# Reading a nanobody interface, one substitution at a time

The target is a type II toxin-antitoxin system RelE/ParE family toxin from Nitrospirota.

Target sequence: MERGDLAFHPKASEEYIEALGWYAQCGEHLGQGFEQEIDRSLRLIADSPERWPHHEPHHRRILVRRFPYVIVYFLQGAKVWIVAIAHGHRKPGYWRSRTVPI

Starting nanobody, numbered sequentially along the chain: QVQLVESGGGLVQAGGSLRLSCAASGITFGIARSGWYRQAPGKERELVAGIKPFNGDTYYADSVKGRFTISRDNAKNTVYLQMNSLKPEDTAVYYCAAKLIASSGEYYWGQGTQVTVSS

Here is the predicted structure of the unmutated complex.
Amino acid sequence: MERGDLAFHPKASEEYIEALGWYAQCGEHLGQGFEQEIDRSLRLIADSPERWPHHEPHHRRILVRRFPYVIVYFLQGAKVWIVAIAHGHRKPGYWRSRTVPI
Amino acid sequence: QVQLVESGGGLVQAGGSLRLSCAASGITFGIARSGWYRQAPGKERELVAGIKPFNGDTYYADSVKGRFTISRDNAKNTVYLQMNSLKPEDTAVYYCAAKLIASSGEYYWGQGTQVTVSS
């Protein structure tokens, strides 16, 4: 099985850093736990990019364990674009306007 | 369990080139701060080059700027150090290092790979 080449939309990177900062302020254990669960989810995506269900015609998502987040991504050849680290309370599909370089 | 495995070290003539590799398991380089440190005999371990998480910027020690290039291949979960125009002063054990952003103070380290530059 071919591993995915992860790429990160700048807005997804911002969302990760903001969420991590919030959990780390609540407690070092929560910050570390959040990092570990995002790391686990990203490894699962990279190992099997086509495994996870479509939510939209081109986008896929994986639920993050223990935290109210989903990772939204799409495939572009061997490249796996992480377009959102989305909190469950965000408006569904708010990330649809996010474009990536070809 | 996090493992970092370096390769690519060796003996090279001054002015030559080497490429170091660090393959990781148990940690995703794309969301971690990662890089290379080196330690020469009788000296403290020093930063050589690093990469911030995501599509983050690279940074270098002044002594290697323009000669060394760090890069990351997310598909292989591997970080590289391309070392050009090597000098005897670059002789050291080179260590791959990584840490998750929330982990205070602790890096994961590889076993190190020897780079020796002869004049």

The structures here are computed, and every effect on binding is a prediction drawn from them, not a measurement.

## Trial 1: G30R

Does G30R, in the binder's CDR1, undermine what the starting design already does well? Yes, it weakens predicted binding. G30 only grazes F8, on a strand of the target, and with arginine there the binder has no reliable modelled pose. A long, charged side chain may be a poor partner for this nonpolar spot. The starting design remains the running best.

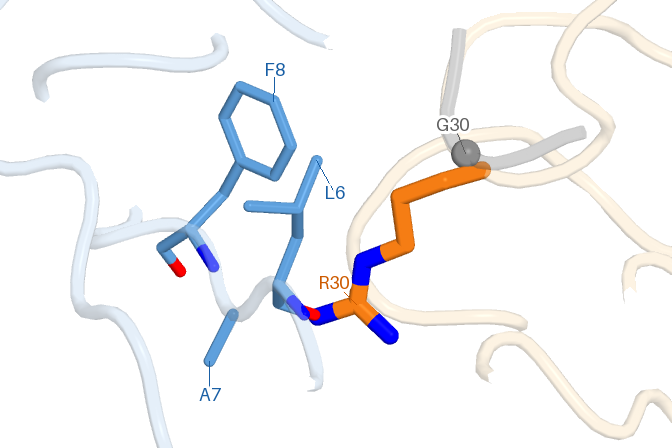
G30R beside target L6, A7 and F8, with the old side chain in gray, the new one in orange and the target's residues in blue. Here and below, any dashes link polar atoms that lie close in one sampled model; the text follows the consensus of the predictions, so the two can differ.

## Trial 2: F54K

True or false: F54K, in CDR2, would raise the binder's predicted affinity. False; it goes down. The binder's F54 rests against target F8 and against S13, Y16 and I17 on a helix. Lysine trades that flat, hydrophobic ring for a flexible chain with a charged tip, and the binder's placement becomes uncertain. The ring probably helps hold it on this largely nonpolar patch, and F54 stays.

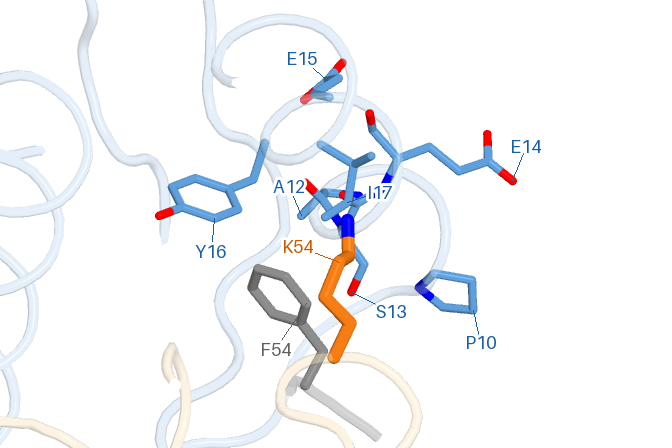
F54K laid onto the earlier design's pose, near target S13, Y16 and I17.

## Trial 3: G30Q

Would you expect G30Q to hurt or help binding? It hurts, according to the prediction. Glycine's faint touch on target F8 again gives way to a complex with no dependable arrangement. Glutamine is neutral, so positive charge alone cannot explain the trouble at position 30. Polarity, which it shares with arginine, is a plausible cause. The running best is unchanged.

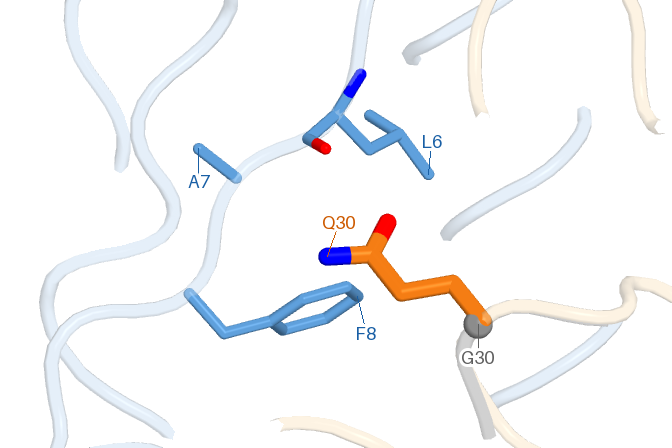
G30Q laid onto the earlier design's pose, beside target L6, A7 and F8.

## Trial 4: I101R

Does I101R, in CDR3, make the binder bind better? No, it is predicted to bind worse. The binder's I101 leans on target L20 while its backbone hydrogen-bonds to target E35. Arginine might seem a natural partner for that glutamate, but no convincing pose emerges. The side chain's job here seems to be nonpolar packing, which a nearby acid does not change. The substitution is dropped.

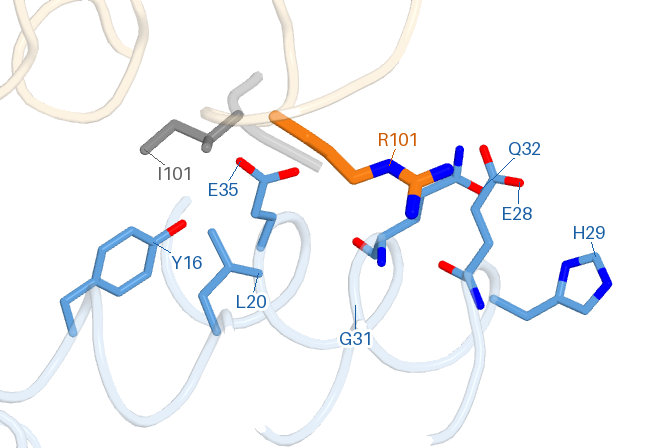
I101R laid onto the earlier design's pose, among target Y16, L20, E28, Q32 and E35.

## Trial 5: I101L

Does I101L undermine the running best's hold on the target? No, it builds on it, and predicted binding improves. Leucine keeps the backbone hydrogen bond to target E35, although the packing against target L20 drops out of this model. The contacts therefore do not explain the gain. Leucine is as large and hydrophobic as isoleucine but branches farther from the backbone, which may let the loop settle more easily. I101L enters the running best.

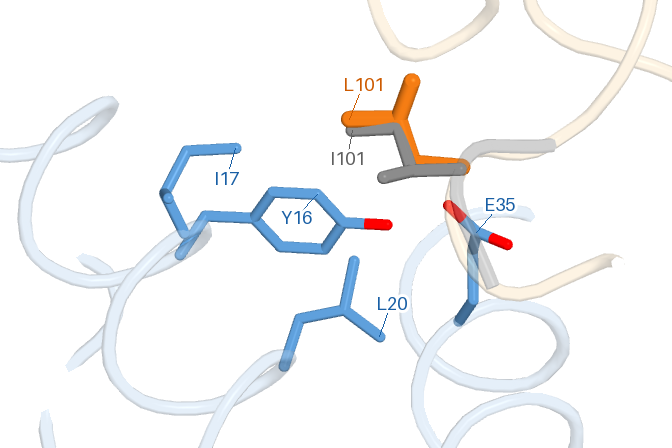
I101L with target Y16, I17, L20 and E35.

## Trial 6: I27Y

True or false: I27Y, in CDR1, would boost affinity for the target. False; predicted affinity falls. Tyrosine, like the isoleucine before it, only skims target D39 and R43, so the larger side chain gains nothing there. Meanwhile the binder's I31 loses its packing against target F8 and L42. The ring may shift CDR1 enough to unseat a more useful neighbour. I27 is kept.

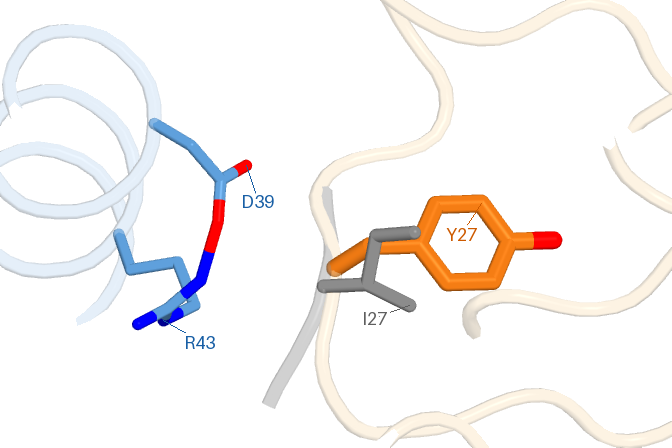
I27Y near target D39 and R43.

## Trial 7: I31P

Does I31P, also in CDR1, hurt or help? It hurts predicted binding badly. In the running best, I31 nestles against target F8, D39 and L42, bridging a strand and a helix. With proline, the model cannot place the binder with confidence. Proline has a shorter reach, restricts the backbone and lacks an amide hydrogen, so both the packing and the loop's shape could suffer. I31 stays.

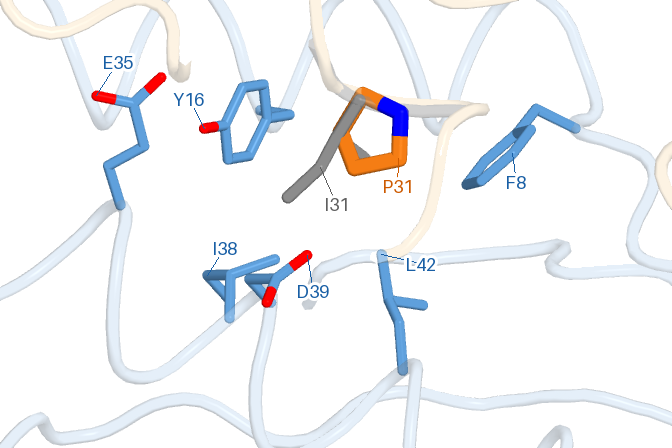
I31P among target F8, Y16, D39 and L42.

## Trial 8: L101F

Will L101F make the binder grip the target more tightly? No, predicted binding is far weaker. Phenylalanine does pack against target I17 and L20, but the backbone hydrogen bond from position 101 to target E35 disappears, as does the contact between binder A102 and target Q32. The bulky ring seems to find its nonpolar partners at the cost of moving CDR3 out of position. Leucine remains.

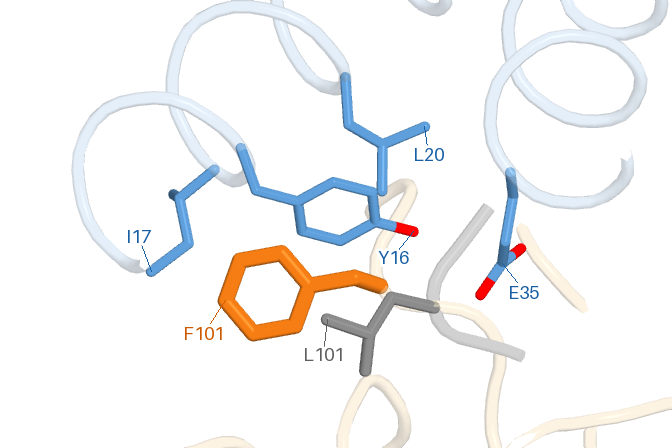
L101F with target Y16, I17, L20 and E35.

## Trial 9: L100H

Does L100H, in CDR3, undercut what the running best does well? Yes, modelled binding weakens. Histidine lies against target E35, just as leucine does. New contacts even appear elsewhere: binder I31 with target Y16, binder A75 with target G4, and binder N77 with target R43. These changes do not account for the decline, a reminder that touching more of the target need not improve a design. L100H is set aside.

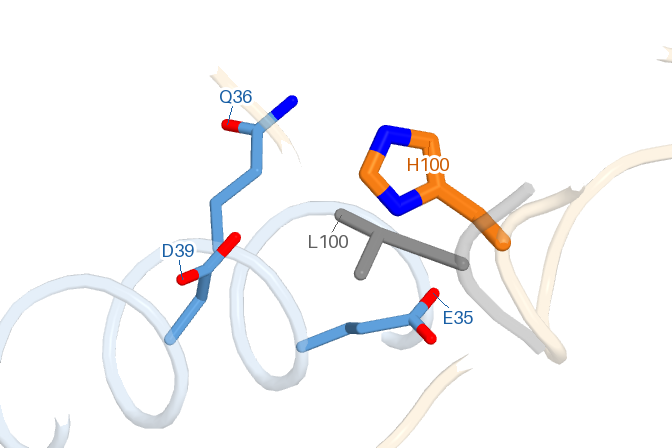
L100H beside target E35, Q36 and D39.

## Trial 10: G26Y

True or false: G26Y, in CDR1, would strengthen binding. False; predicted affinity drops sharply. The binder's G26 sits at the rim of the interface, only brushing target D39 and R43, yet with tyrosine there no trustworthy pose is found. Glycine can adopt backbone angles that other residues resist, so the loop may need that freedom, or it may simply lack room for a ring. G26 is retained.

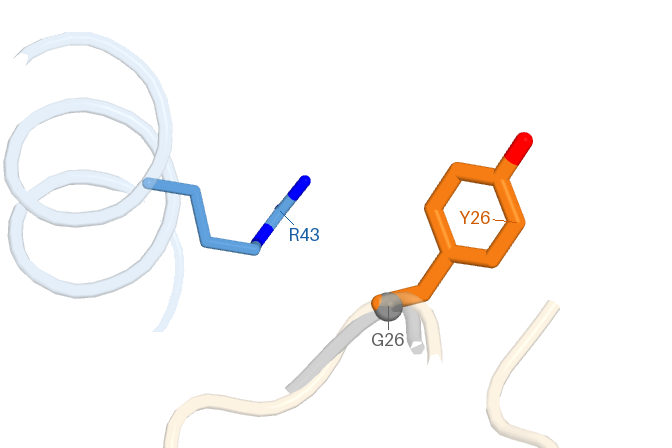
G26Y laid onto the earlier design's pose, near target R43.

## Trial 11: I31Y

Is I31Y likely to hurt or help binding? It hurts, and the predicted loss is large. Isoleucine's fit against target F8, D39 and L42 is replaced by an uncertain pose. Tyrosine is probably too bulky for this space, and it brings a hydroxyl that needs a partner. Taken with proline, it suggests a site particular about shape. The running best keeps I31.

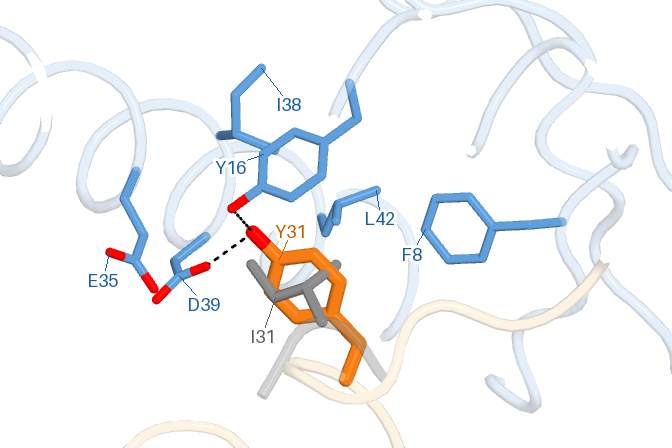
I31Y among target F8, Y16, D39 and L42.

## Trial 12: F54K

Now that the binder carries L101, does F54K make it bind better? No, it is predicted to bind far worse. Once more, giving up the ring that lies on target F8, S13, Y16 and I17 leaves the binder without a settled pose. Seeing this in both backgrounds supports the idea that F54 is an anchor, one the change in CDR3 cannot replace. It stays.

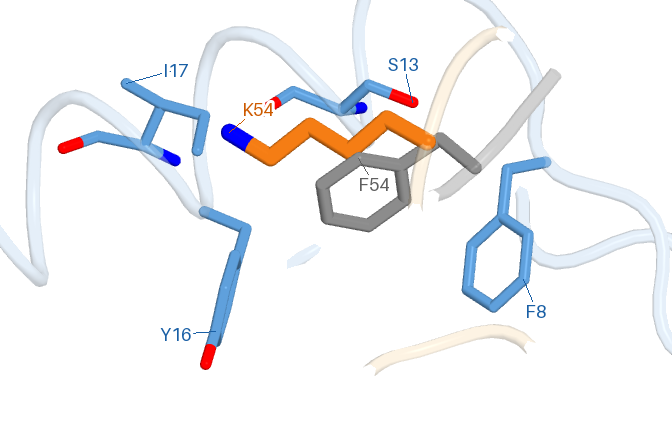
F54K laid onto the earlier design's pose, with target F8, S13, Y16 and I17.

## Trial 13: G30D

Does G30D undermine the running best? Yes, predicted binding declines. Where glycine hardly meets target F8, aspartate packs against target L6 and F8 and forms a salt bridge with target R3. That looks attractive, but pressing a carboxylate against nonpolar residues means stripping away its water, and the salt bridge may not repay the cost. This reading fits arginine and glutamine too. G30D is not carried forward.

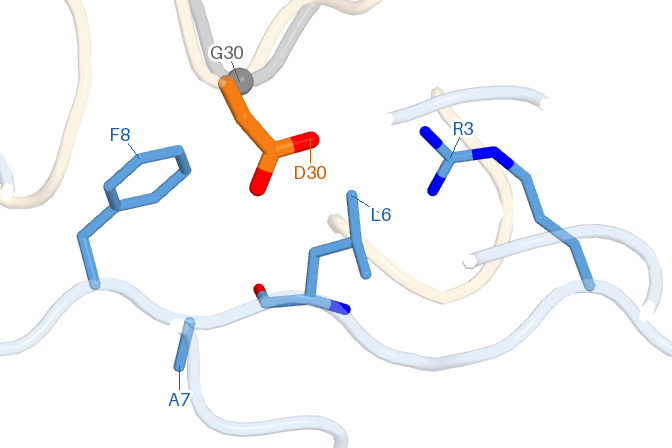
G30D with target R3, L6, A7 and F8.

## Trial 14: L100Y

True or false: L100Y would increase the binder's affinity. True, predicted affinity goes up. Tyrosine keeps leucine's packing on target E35 and extends along the helix to target D39, which it both packs against and hydrogen-bonds to. Binder A102 loses touch with target Q32, evidently a tolerable loss here. Histidine makes no such link to D39, so tyrosine's longer reach and hydroxyl probably matter more than simply having a ring. L100Y joins I101L in the running best.

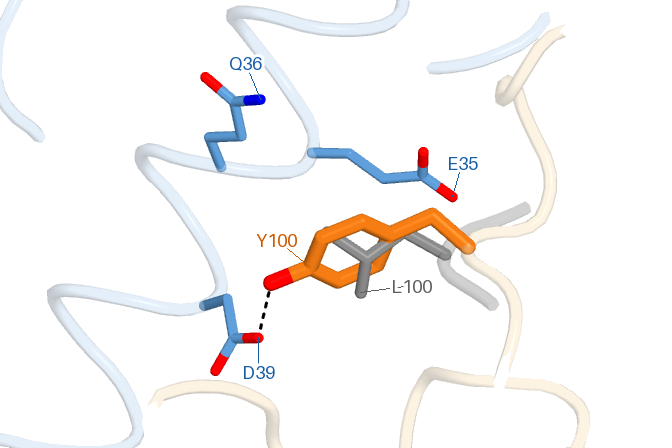
L100Y beside target E35, Q36 and D39.

## Trial 15: L101G

Does L101G hurt or help the binder? It hurts, with a steep fall in predicted binding. In the current running best, L101 touches target L20 and makes its backbone hydrogen bond to target E35. Glycine could in principle keep that bond, yet the pose becomes unreliable. Removing the side chain likely costs packing and loosens the loop. Alongside arginine and phenylalanine, this points to a need for a medium-sized aliphatic residue, and L101 stays.

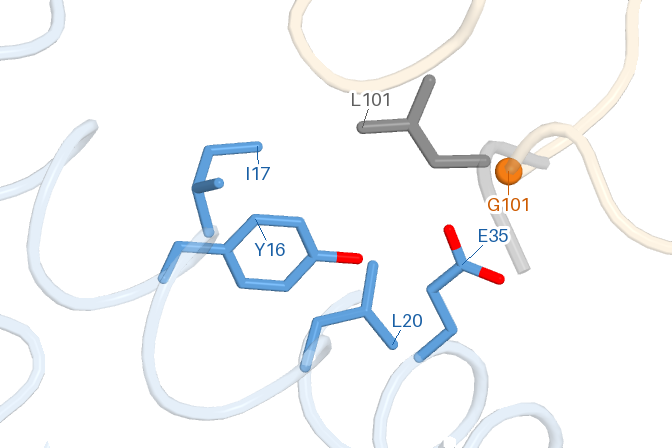
L101G laid onto the earlier design's pose, with target Y16, I17, L20 and E35.

## Trial 16: G30I

Does G30I give better binding to the target? Yes, predicted binding goes up. Glycine's glancing touch on target F8 becomes packing along target L6, A7 and F8. Isoleucine can cover this nonpolar stretch of strand without burying a charge or an amide, which plausibly sets it apart from arginine, glutamine and aspartate. G30I is added to the running best.

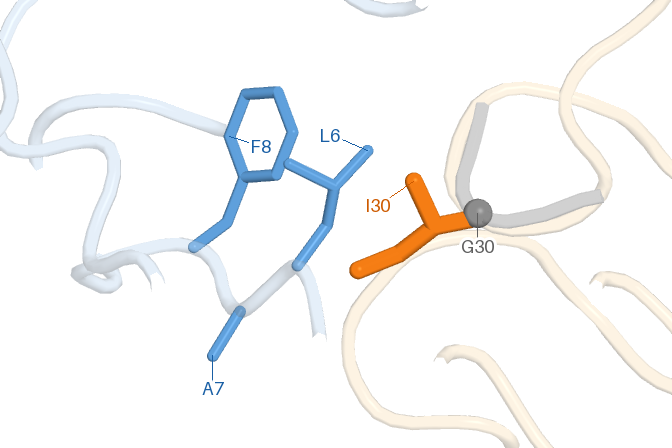
G30I against target L6, A7 and F8.

## Trial 17: F54H

Does F54H undermine what the running best has at this interface? Yes, predicted binding is much weaker. Histidine still meets target F8, Y16 and I17, but phenylalanine's contact with target S13 is gone. That seems a small change for so large a loss. As with lysine, the likelier problem is a polar side chain on a hydrophobic patch, even though this one is aromatic. F54 is kept.

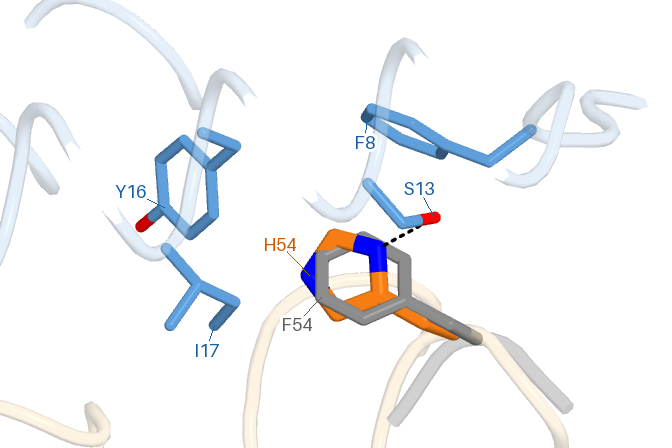
F54H with target F8, S13, Y16 and I17.

## The resulting design

The overall best carries G30I + L100Y + I101L. It is predicted to bind far better than the starting design, and its interface is modelled with confidence.

Final sequence: QVQLVESGGGLVQAGGSLRLSCAASGITFIIARSGWYRQAPGKERELVAGIKPFNGDTYYADSVKGRFTISRDNAKNTVYLQMNSLKPEDTAVYYCAAKYLASSGEYYWGQGTQVTVSS

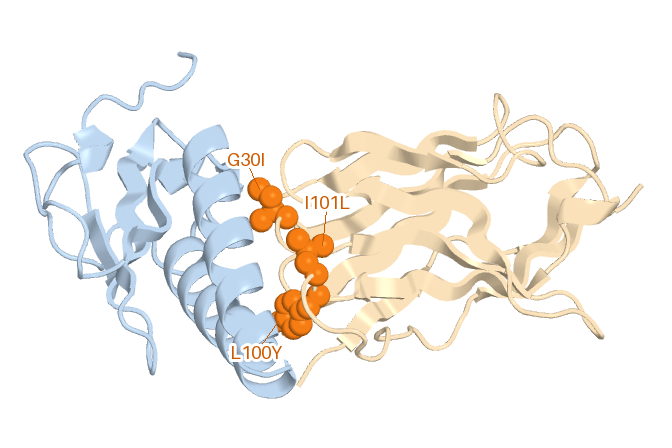
The whole final complex, with the target in pale blue, the binder in pale orange and the side chains that differ from the start as orange spheres.

## What this target wants from a binder

The predictions favor hydrophobic side chains of well-matched size around target F8. Binder I30 covers the target's L6–F8 strand, I31 fits against target F8, Y16, D39 and L42, and F54 lies across target F8, S13, Y16 and I17.

Along the target's acidic helical face, they favor hydrogen bonding. Binder Y100 and T28 bond to target D39, while the backbones of binder L101 and A102 bond to target E35, with leucine the preferred side chain at 101. Binder A102 also packs on target L20, S104 bonds to target E28, and framework A75 bonds through its backbone to target D5. Binder positions 28, 75, 102 and 104 are never varied, so their best side chains remain unknown.

The predictions argue against polar or charged residues at binder positions 30 and 54, proline or tyrosine at 31, tyrosine at 26 or 27, and histidine at 100. At 101, they disfavor charge, a bulky ring or no side chain at all. An extra contact, even a salt bridge, appears to pay only when its chemistry suits the surface and the existing anchors stay in place.